Tuning a nanobody against a HicA toxin

The target, a bacterial HicA family toxin from a type II toxin-antitoxin system: MKRRDLERHLRSSNCEKKREGAKHTQWTAPEGATTSVPRHAEIGPGLVRKICRDLGIEPPANVA

The starting nanobody: QVQLQESGGGLVQPGGSLRLSCAASGLTSDDYNWSWYRQAPGKERELVATTFAAHGRDQYADSVKGRFTISRDNAKNTVSLQMNSLKPEDTAVYYCNLRVIYDDDTETYWGQGTQVTVSS

Predicted starting complex, target first:
């Protein structure tokens, strides 16, 4: 999955970037849960599911 | 320019009900999420409920689950909050919140707030 498409999915679920790092971007859900997204162009489906689980949101349909 | 207007606040006795509404004007997108927030005097603003445009279940704060119901009407660009079994602890200014989702950003809009007072 392209990172840009994952990040749009996170925004559509009311998640926001909290901090940009050199290798990872930290994202937070409205209730305070957090996760890290690697700064790769592509994110593997297993990692996409983990990111969504950490934030308490449903994964994208093409990865479910 | 997007503008939000809340309505439906007021004074109600404990155990009573109120229905809040919020209408948006100036919207040019279909991809937006509604939330209700509240802030009691001397407390931090807290999330009450969220309804999503495309996916996910409606979300509620634990303190309001089973008592409050969020709903949206996309044809009218409105969101409502049905508040039942009201308690004095629900006394606050209630704000509607709209997040418009873009490919690379989010725009956030707030209403001016409507007072809800639950008192004998």
């Amino acid at each position: 999955m392209k990172r840009r498409d994952l990040e749009r999915h996170l925004r559509s679920s009311n998640c926001e970037k909290k901090r940009e790092g050199a290798k990872h971007t930290q994202w937070t859900a409205p209730e305070g849960a957090t996760t890290s997204v690697p700064r790769h162009a592509e994110i593997g489906p297993g990692l996409v599911r983990k990111i969504c689980r950490d934030l308490g949101i449903e994964p994208p349909a093409n990865v479910a | 320019q997007v503008q939000l207007q809340e309505s439906g606040g007021g004074l109600v006795q404990p155990g009573g009900s109120l229905r809040l509404s919020c209408a948006a004007s100036g919207l040019t997108s279909d991809d937006y999420n509604w939330s209700w927030y509240r802030q009691a005097p001397g407390k931090e603003r807290e999330l009450v409920a969220t309804t999503f445009a495309a996916h996910g279940r409606d979300q509620y704060a634990d303190s309001v689950k089973g008592r409050f119901t969020i709903s949206r009407d996309n044809a009218k660009n409105t969101v409502s909050l049905q508040m039942n079994s009201l308690k004095p602890e629900d006394t606050a200014v209630y704000y509607c919140n709209l997040r418009v989702i873009y490919d690379d950003d989010t725009e956030t809009y707030w209403g001016q707030g409507t007072q809800v007072t639950v008192s004998s």

Numbering runs sequentially along each chain and follows no antibody scheme. The site spans the target's helical R8, R11, S12 and S13, loop residue N14 and strand residue E16. The binder's D31 and D103 form salt bridges with target R8, while its N33, F52, R99 and I101 meet the stretch from R11 to E16.

All structures and effects here are computed predictions of the interface, not measurements. Each trial makes substitutions in the binder and is compared with the working design, the best so far.

1. Q: What does H55K/R99T/I101W do to the starting design?
A: It is predicted to impair binding and is dropped. The binder's R99 originally hydrogen-bonds to the backbone of target N14 and forms a salt bridge with E16, while I101 rests against target R11 and S12. Short, uncharged threonine cannot make that bridge, and tryptophan may crowd the helix. The variant cannot be placed reliably, so these are inferences.

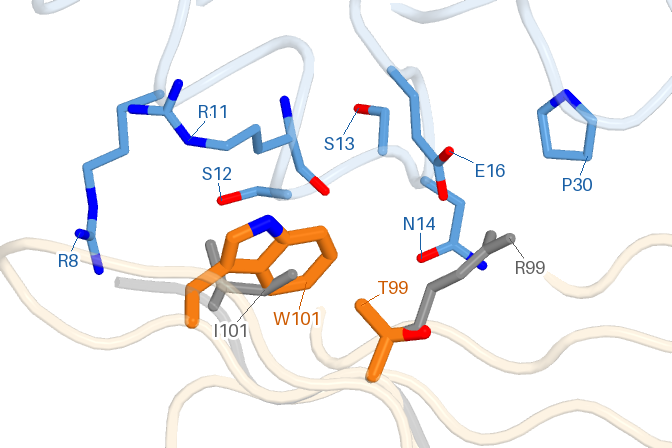
R99T and I101W laid onto the earlier pose, with old side chains gray, new ones orange and target residues, including R11, S12, N14 and E16, blue. Dashes in these pictures mark polar contacts in a single prediction; the text counts only contacts that most of the models share.

2. Q: How does F52N/R99F/D105G fare?
A: It scores below the starting design, which stays. Asparagine removes the CDR2 ring lying against target S13 and N14, and phenylalanine removes the charge paired with target E16. With no dependable model of the complex, neither loss can be singled out.

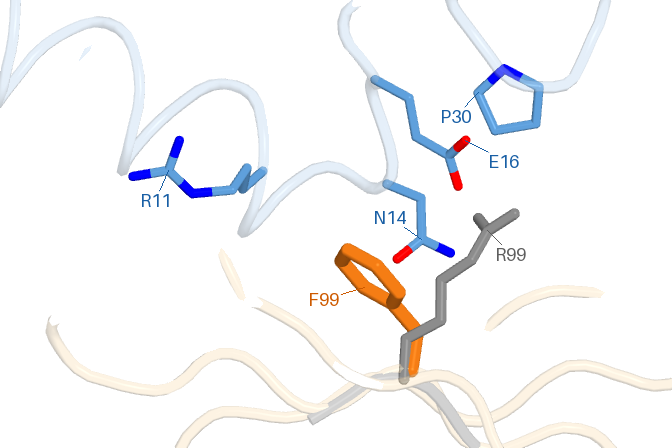
R99F overlaid on the earlier pose, near target R11, N14 and E16.

3. Q: What about R99L/I101E/D103G, all in CDR3?
A: The set is predicted to be deleterious and is discarded. It removes the side chains that form salt bridges with target E16 and R8, and puts a charge where I101 offered a nonpolar surface. Any of these could matter, and the variant's position on the target is uncertain.

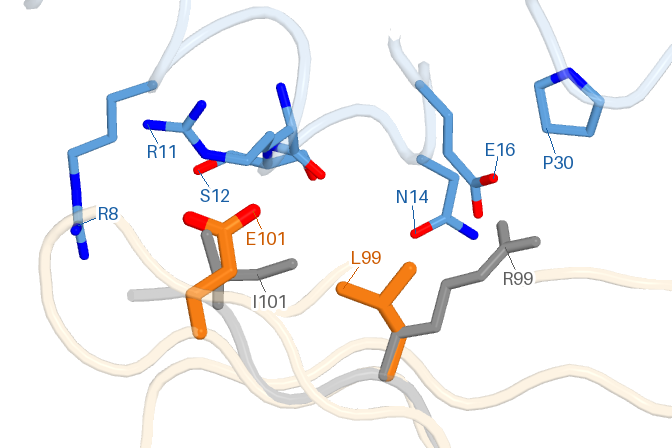
R99L and I101E on the earlier pose, with target R11, S12, N14 and E16.

4. Q: What happens with G56A/R99K/D104N?
A: It is predicted to be neutral, so the starting design remains. Lysine keeps the salt bridge to target E16 and the contact with N14 but loses the backbone hydrogen bond, suggesting that bond is dispensable. Binder position 56 still has no lasting contact, and 104 still only grazes target R11.

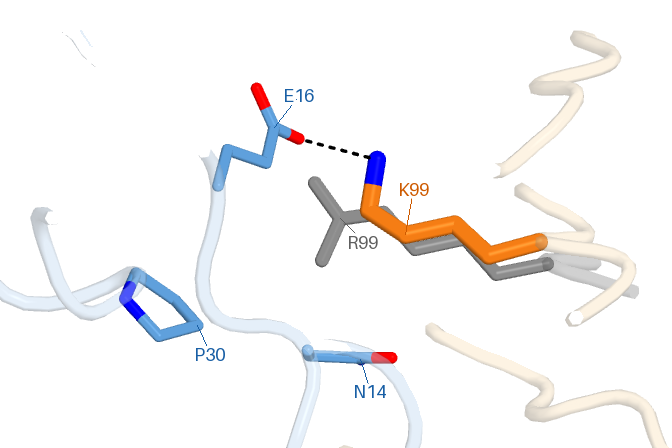
R99K beside target N14, E16 and P30.

5. Q: And R99H/D105W/T106R?
A: This is predicted to be damaging and is set aside. Histidine is shorter than arginine and mostly uncharged, making it a weaker partner for target E16. Binder positions 105 and 106 lie at the edge of target R11, which a new arginine might repel, though no reliable pose emerges to check this.

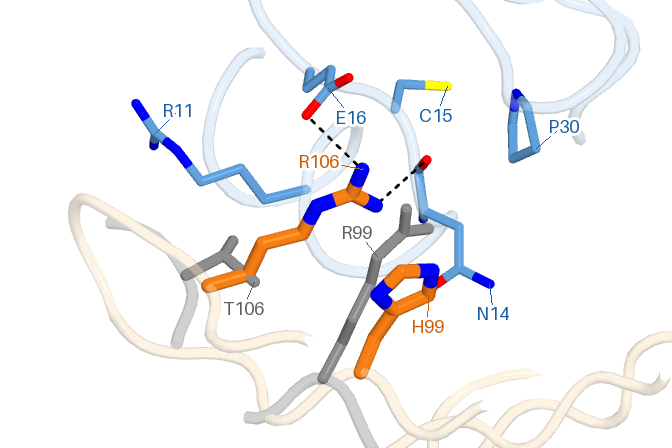
R99H and T106R with target R11, N14 and E16.

6. Q: Where does G56S/D104L/D105T land?
A: It scores level with the starting design and is not kept. The binder's S56 makes no lasting contact, and L104 and T105 skim target R11 just as the aspartates did. Those two negative charges apparently contribute little, despite the arginine nearby.

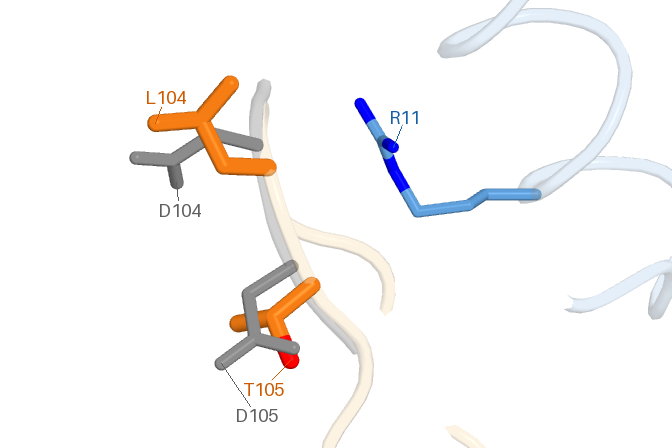
D104L and D105T next to target R11.

7. Q: What comes of Y32H/A54R/H55L, in CDR1 and CDR2?
A: It is predicted to improve binding and becomes the working design. Where H55 only brushed the target helix, leucine settles against S13, a plausible source of the gain. The binder's H32 makes no lasting contact, its R54 sits near the like charge of target R8, and its R99 loses the backbone hydrogen bond to target N14. The contacts offer no reason to credit R54.

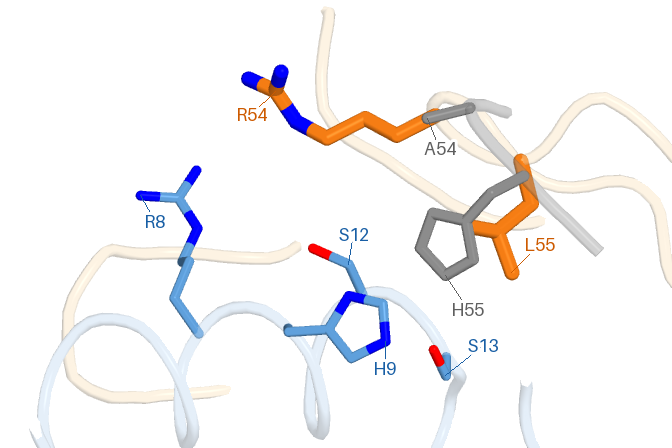
H55L and A54R facing target R8, H9, S12 and S13.

8. Q: What does R99F/D104Y/D105G do in this background?
A: It is predicted to be tolerated, with no gain, and is not adopted. F99 lies against target N14 and E16, so surface contact may stand in for the lost salt bridge. Y104 loses touch with target R11, while G105 still grazes it. Elsewhere, the binder's T106 meets R11 and its L47 gains a backbone hydrogen bond to target E31, but D103 loses its backbone bond to R11.

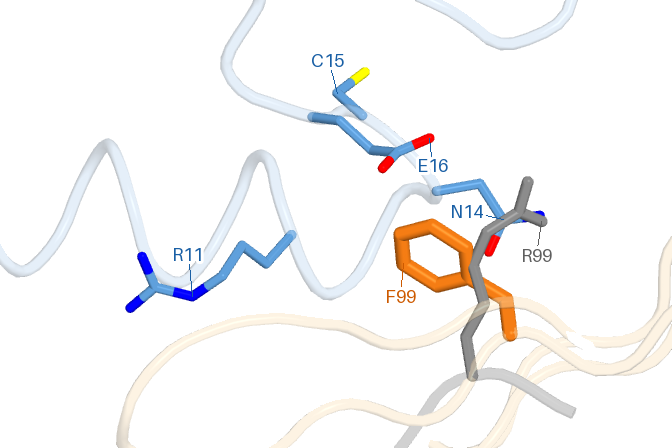
R99F with target R11, N14, C15 and E16.

9. Q: How about F52T/R99L/D104Q?
A: It scores far below the working design and is dropped. Threonine offers much less surface to target S13 and N14 than F52 did, and leucine at 99 has neither a charge for target E16 nor a broad ring. Position 104 has accepted other changes, so 52 and 99 are likelier causes, though the pose is unresolved.

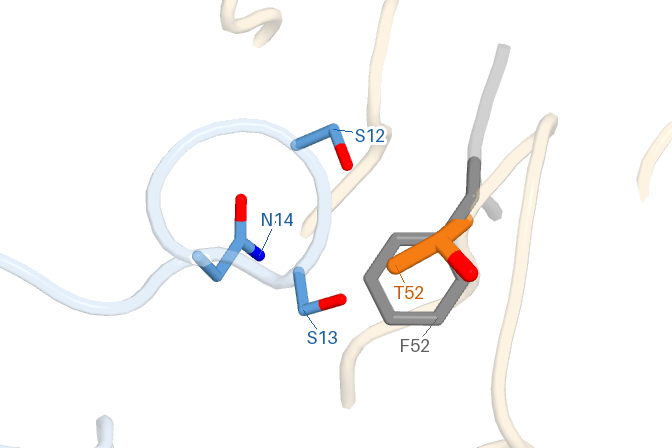
F52T near target S12, S13 and N14.

10. Q: What is the effect of Y102W/D103E/D105W?
A: It is predicted to be neutral, leaving the working design unchanged. Both tryptophans stay at the fringe of the interface, like the residues they replace. E103 keeps a backbone hydrogen bond to target R11 but loses the salt bridge to R8, which therefore seems inessential here.

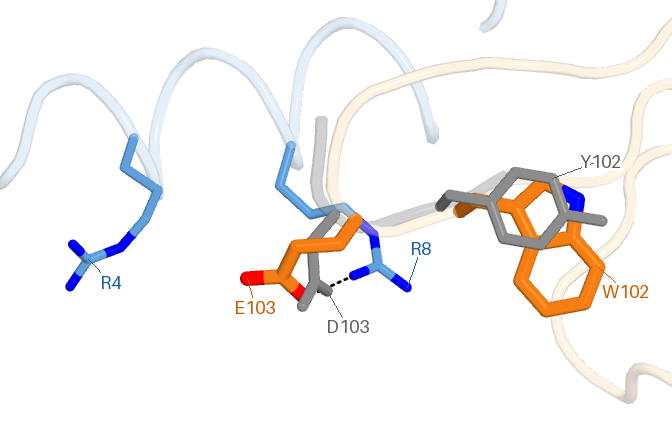
D103E and Y102W with target R4 and R8.

11. Q: What follows from R54I/L55F/D103N?
A: It is predicted to impair binding severely and is discarded. Isoleucine removes a like charge near target R8, which should help in principle, and the previous trial suggests the D103 salt bridge is expendable. Phenylalanine may fit against target S13 less well than L55, but without a trustworthy pose the cause remains open.

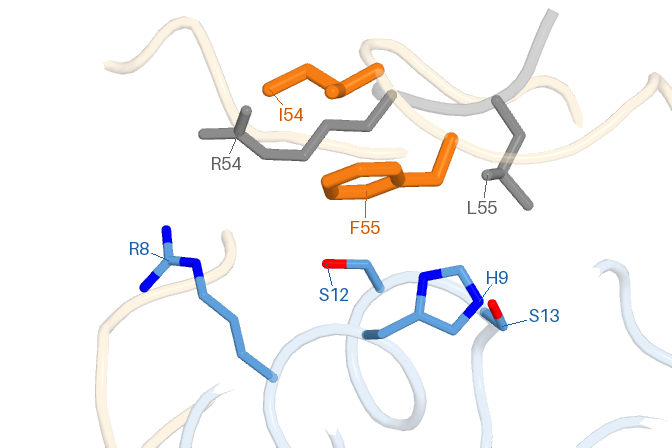
L55F and R54I beside target R8, S12 and S13.

12. Q: How does R99F/D105N/T106N compare?
A: It is predicted to be beneficial and is carried forward. F99 gives up the salt bridge but spreads across target R11, N14 and E16. While T106 only grazed R11, N106 hydrogen-bonds to both R11 and E16, as suits an amide that can accept and donate. N105 stays peripheral, and D103 loses its backbone bond to target R11. Since R99F brought no gain in trial 8, N106 is a likely contributor, though it is never tested alone.

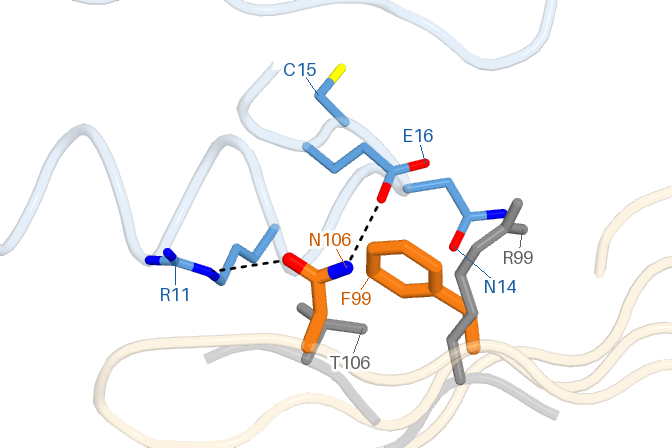
R99F and T106N among target R11, N14, C15 and E16.

13. Q: What does D30S/I101P/N106T do?
A: It is predicted to be highly damaging and is not kept. The binder's D30 has no lasting contact to lose. Proline replaces the isoleucine resting on target R11 and may bend CDR3, while threonine removes the amide linking R11 and E16. Both are plausible causes, as no convincing complex is predicted.

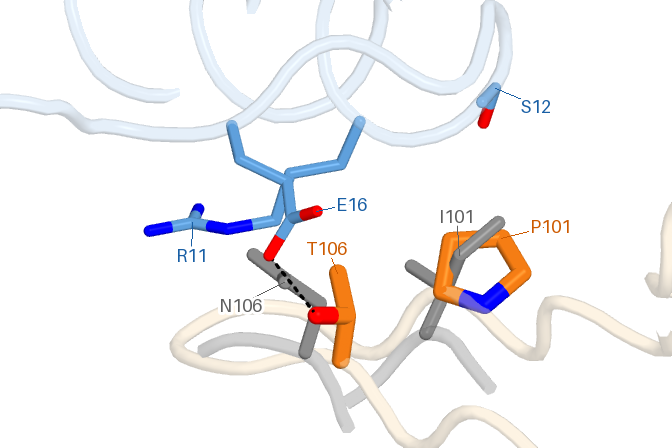
I101P and N106T with target R11, S12 and E16.

14. Q: What about the aromatic set F52W/L55Y/F99Y?
A: It scores well below the working design, which stays. Binder positions 52 and 55 both lean on target S13, and enlarging them together may overcrowd that spot. Tyrosine also adds a hydroxyl to the ring covering target R11, N14 and E16. The placement is too uncertain to separate these effects.

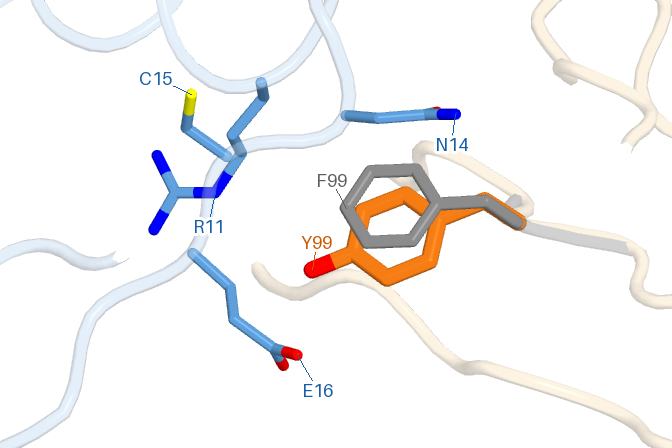
F99Y superimposed on the earlier pose, with target R11, N14 and E16.

15. Q: How does N33D/F99M/N106L fare?
A: It is predicted to be strongly deleterious and is dropped. The binder's N33 hydrogen-bonds to target N14 and the S12 backbone, and aspartate lacks its donor group. Leucine cannot make the hydrogen bonds of N106, and methionine replaces a flat ring with a flexible chain. No pose is reliable enough to apportion the loss.

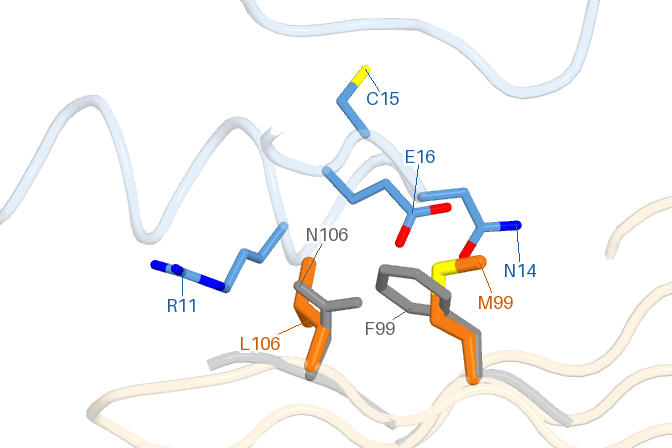
F99M and N106L on the earlier pose, near target R11, N14 and E16.

16. Q: And F99Q/N105G/N106T?
A: It is predicted to impair binding sharply and is set aside. Glycine at 105 was tolerated in trial 8, which points toward the other substitutions. Together they remove the ring and the short amide that engage target R11 and E16, although the variant's own contacts cannot be determined.

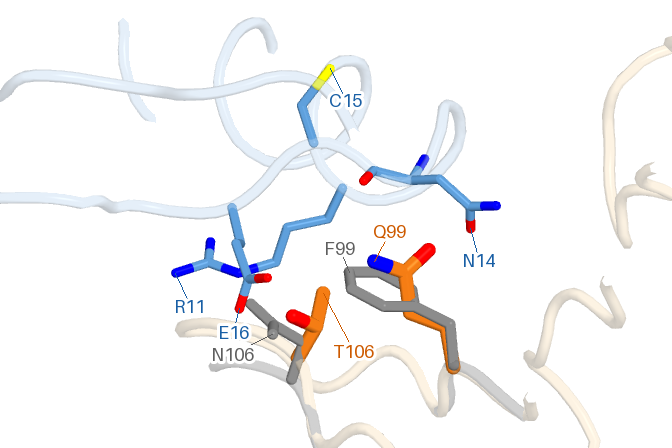
F99Q and N106T overlaid on the earlier pose, with target R11, N14 and E16.

17. Q: What happens with F52L/R57K/T108K?
A: It is predicted to be highly advantageous and becomes the working design. Binder positions 57 and 108 had no lasting contacts before. Now K57 forms a salt bridge with target E58, and K108 lies along target E16 and pairs with its charge, restoring a salt bridge like the one R99 made. L52 keeps the contact with target S13, and L55 extends to S12. The new charge pairs probably help, but no substitution is isolated.

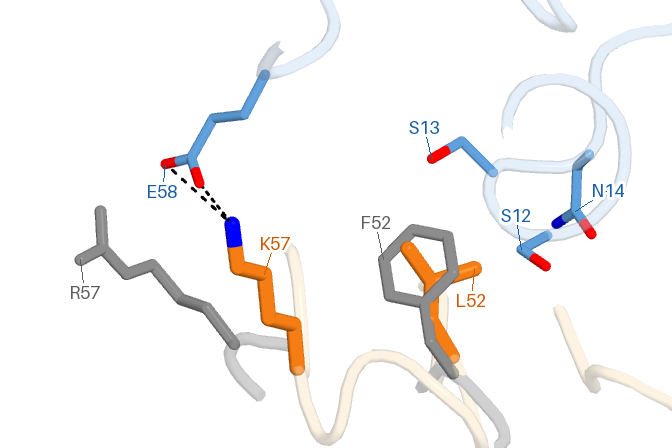
F52L and R57K with target S12, S13, N14 and E58.

18. Q: What does L55P/N106A/K108P do?
A: It scores far below the working design and is discarded. It removes the leucine against target S12 and S13, the amide bonded to R11 and E16, and the lysine paired with E16. The prolines may also distort the binder's backbone, and the prediction settles on no clear pose.

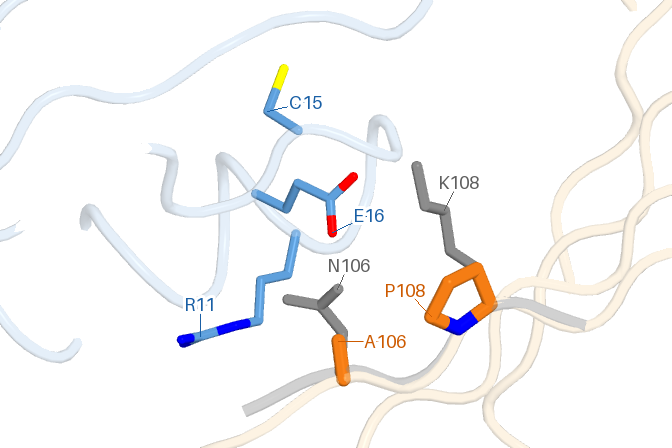
N106A and K108P laid onto the earlier pose, with target R11, C15 and E16.

The best design comes from trial 17 and scores far above the start, with a confidently predicted interface. It combines Y32H/A54R/H55L, R99F/D105N/T106N and F52L/R57K/T108K.

Its sequence: QVQLQESGGGLVQPGGSLRLSCAASGLTSDDHNWSWYRQAPGKERELVATTLARLGKDQYADSVKGRFTISRDNAKNTVSLQMNSLKPEDTAVYYCNLFVIYDDNNEKYWGQGTQVTVSS

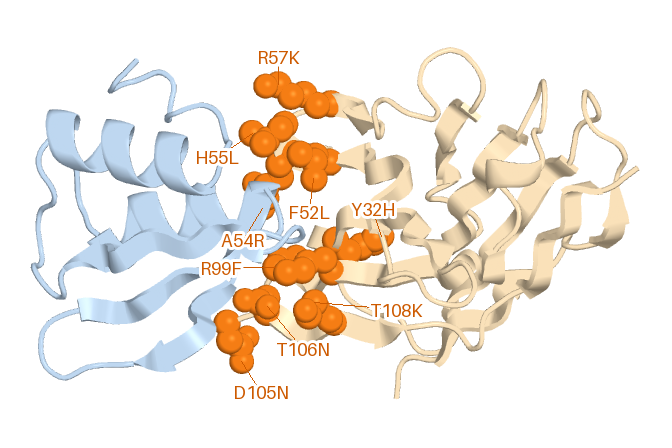
The final complex, with the target pale blue, the binder pale orange and side chains that differ from the start as orange spheres.

So what does this target want? The predictions favor a binder that covers the stretch from R11 to E16 with close contact and well-placed polar groups. On the binder, that means leucines at 52 and 55 against the end of the target helix, isoleucine at 101 against target R11, and phenylalanine at 99 across R11, N14 and E16. Asparagine at 33 bonds to target S12 and N14, and asparagine at 106 links R11 and E16. Lysines at 57 and 108 pair with target E58 and E16, while framework L47 adds contact with target E31.

Binder positions 56, 102, 104 and 105 look permissive, and the D103 salt bridge to target R8 appears optional. The predictions disfavor combinations that put small polar residues or tryptophan at 52, aromatic rings larger than histidine at 55, or prolines at contact positions, as well as those that replace N33, I101 or N106. Because every trial changes several residues, these preferences are firmer for the combinations than for any single substitution.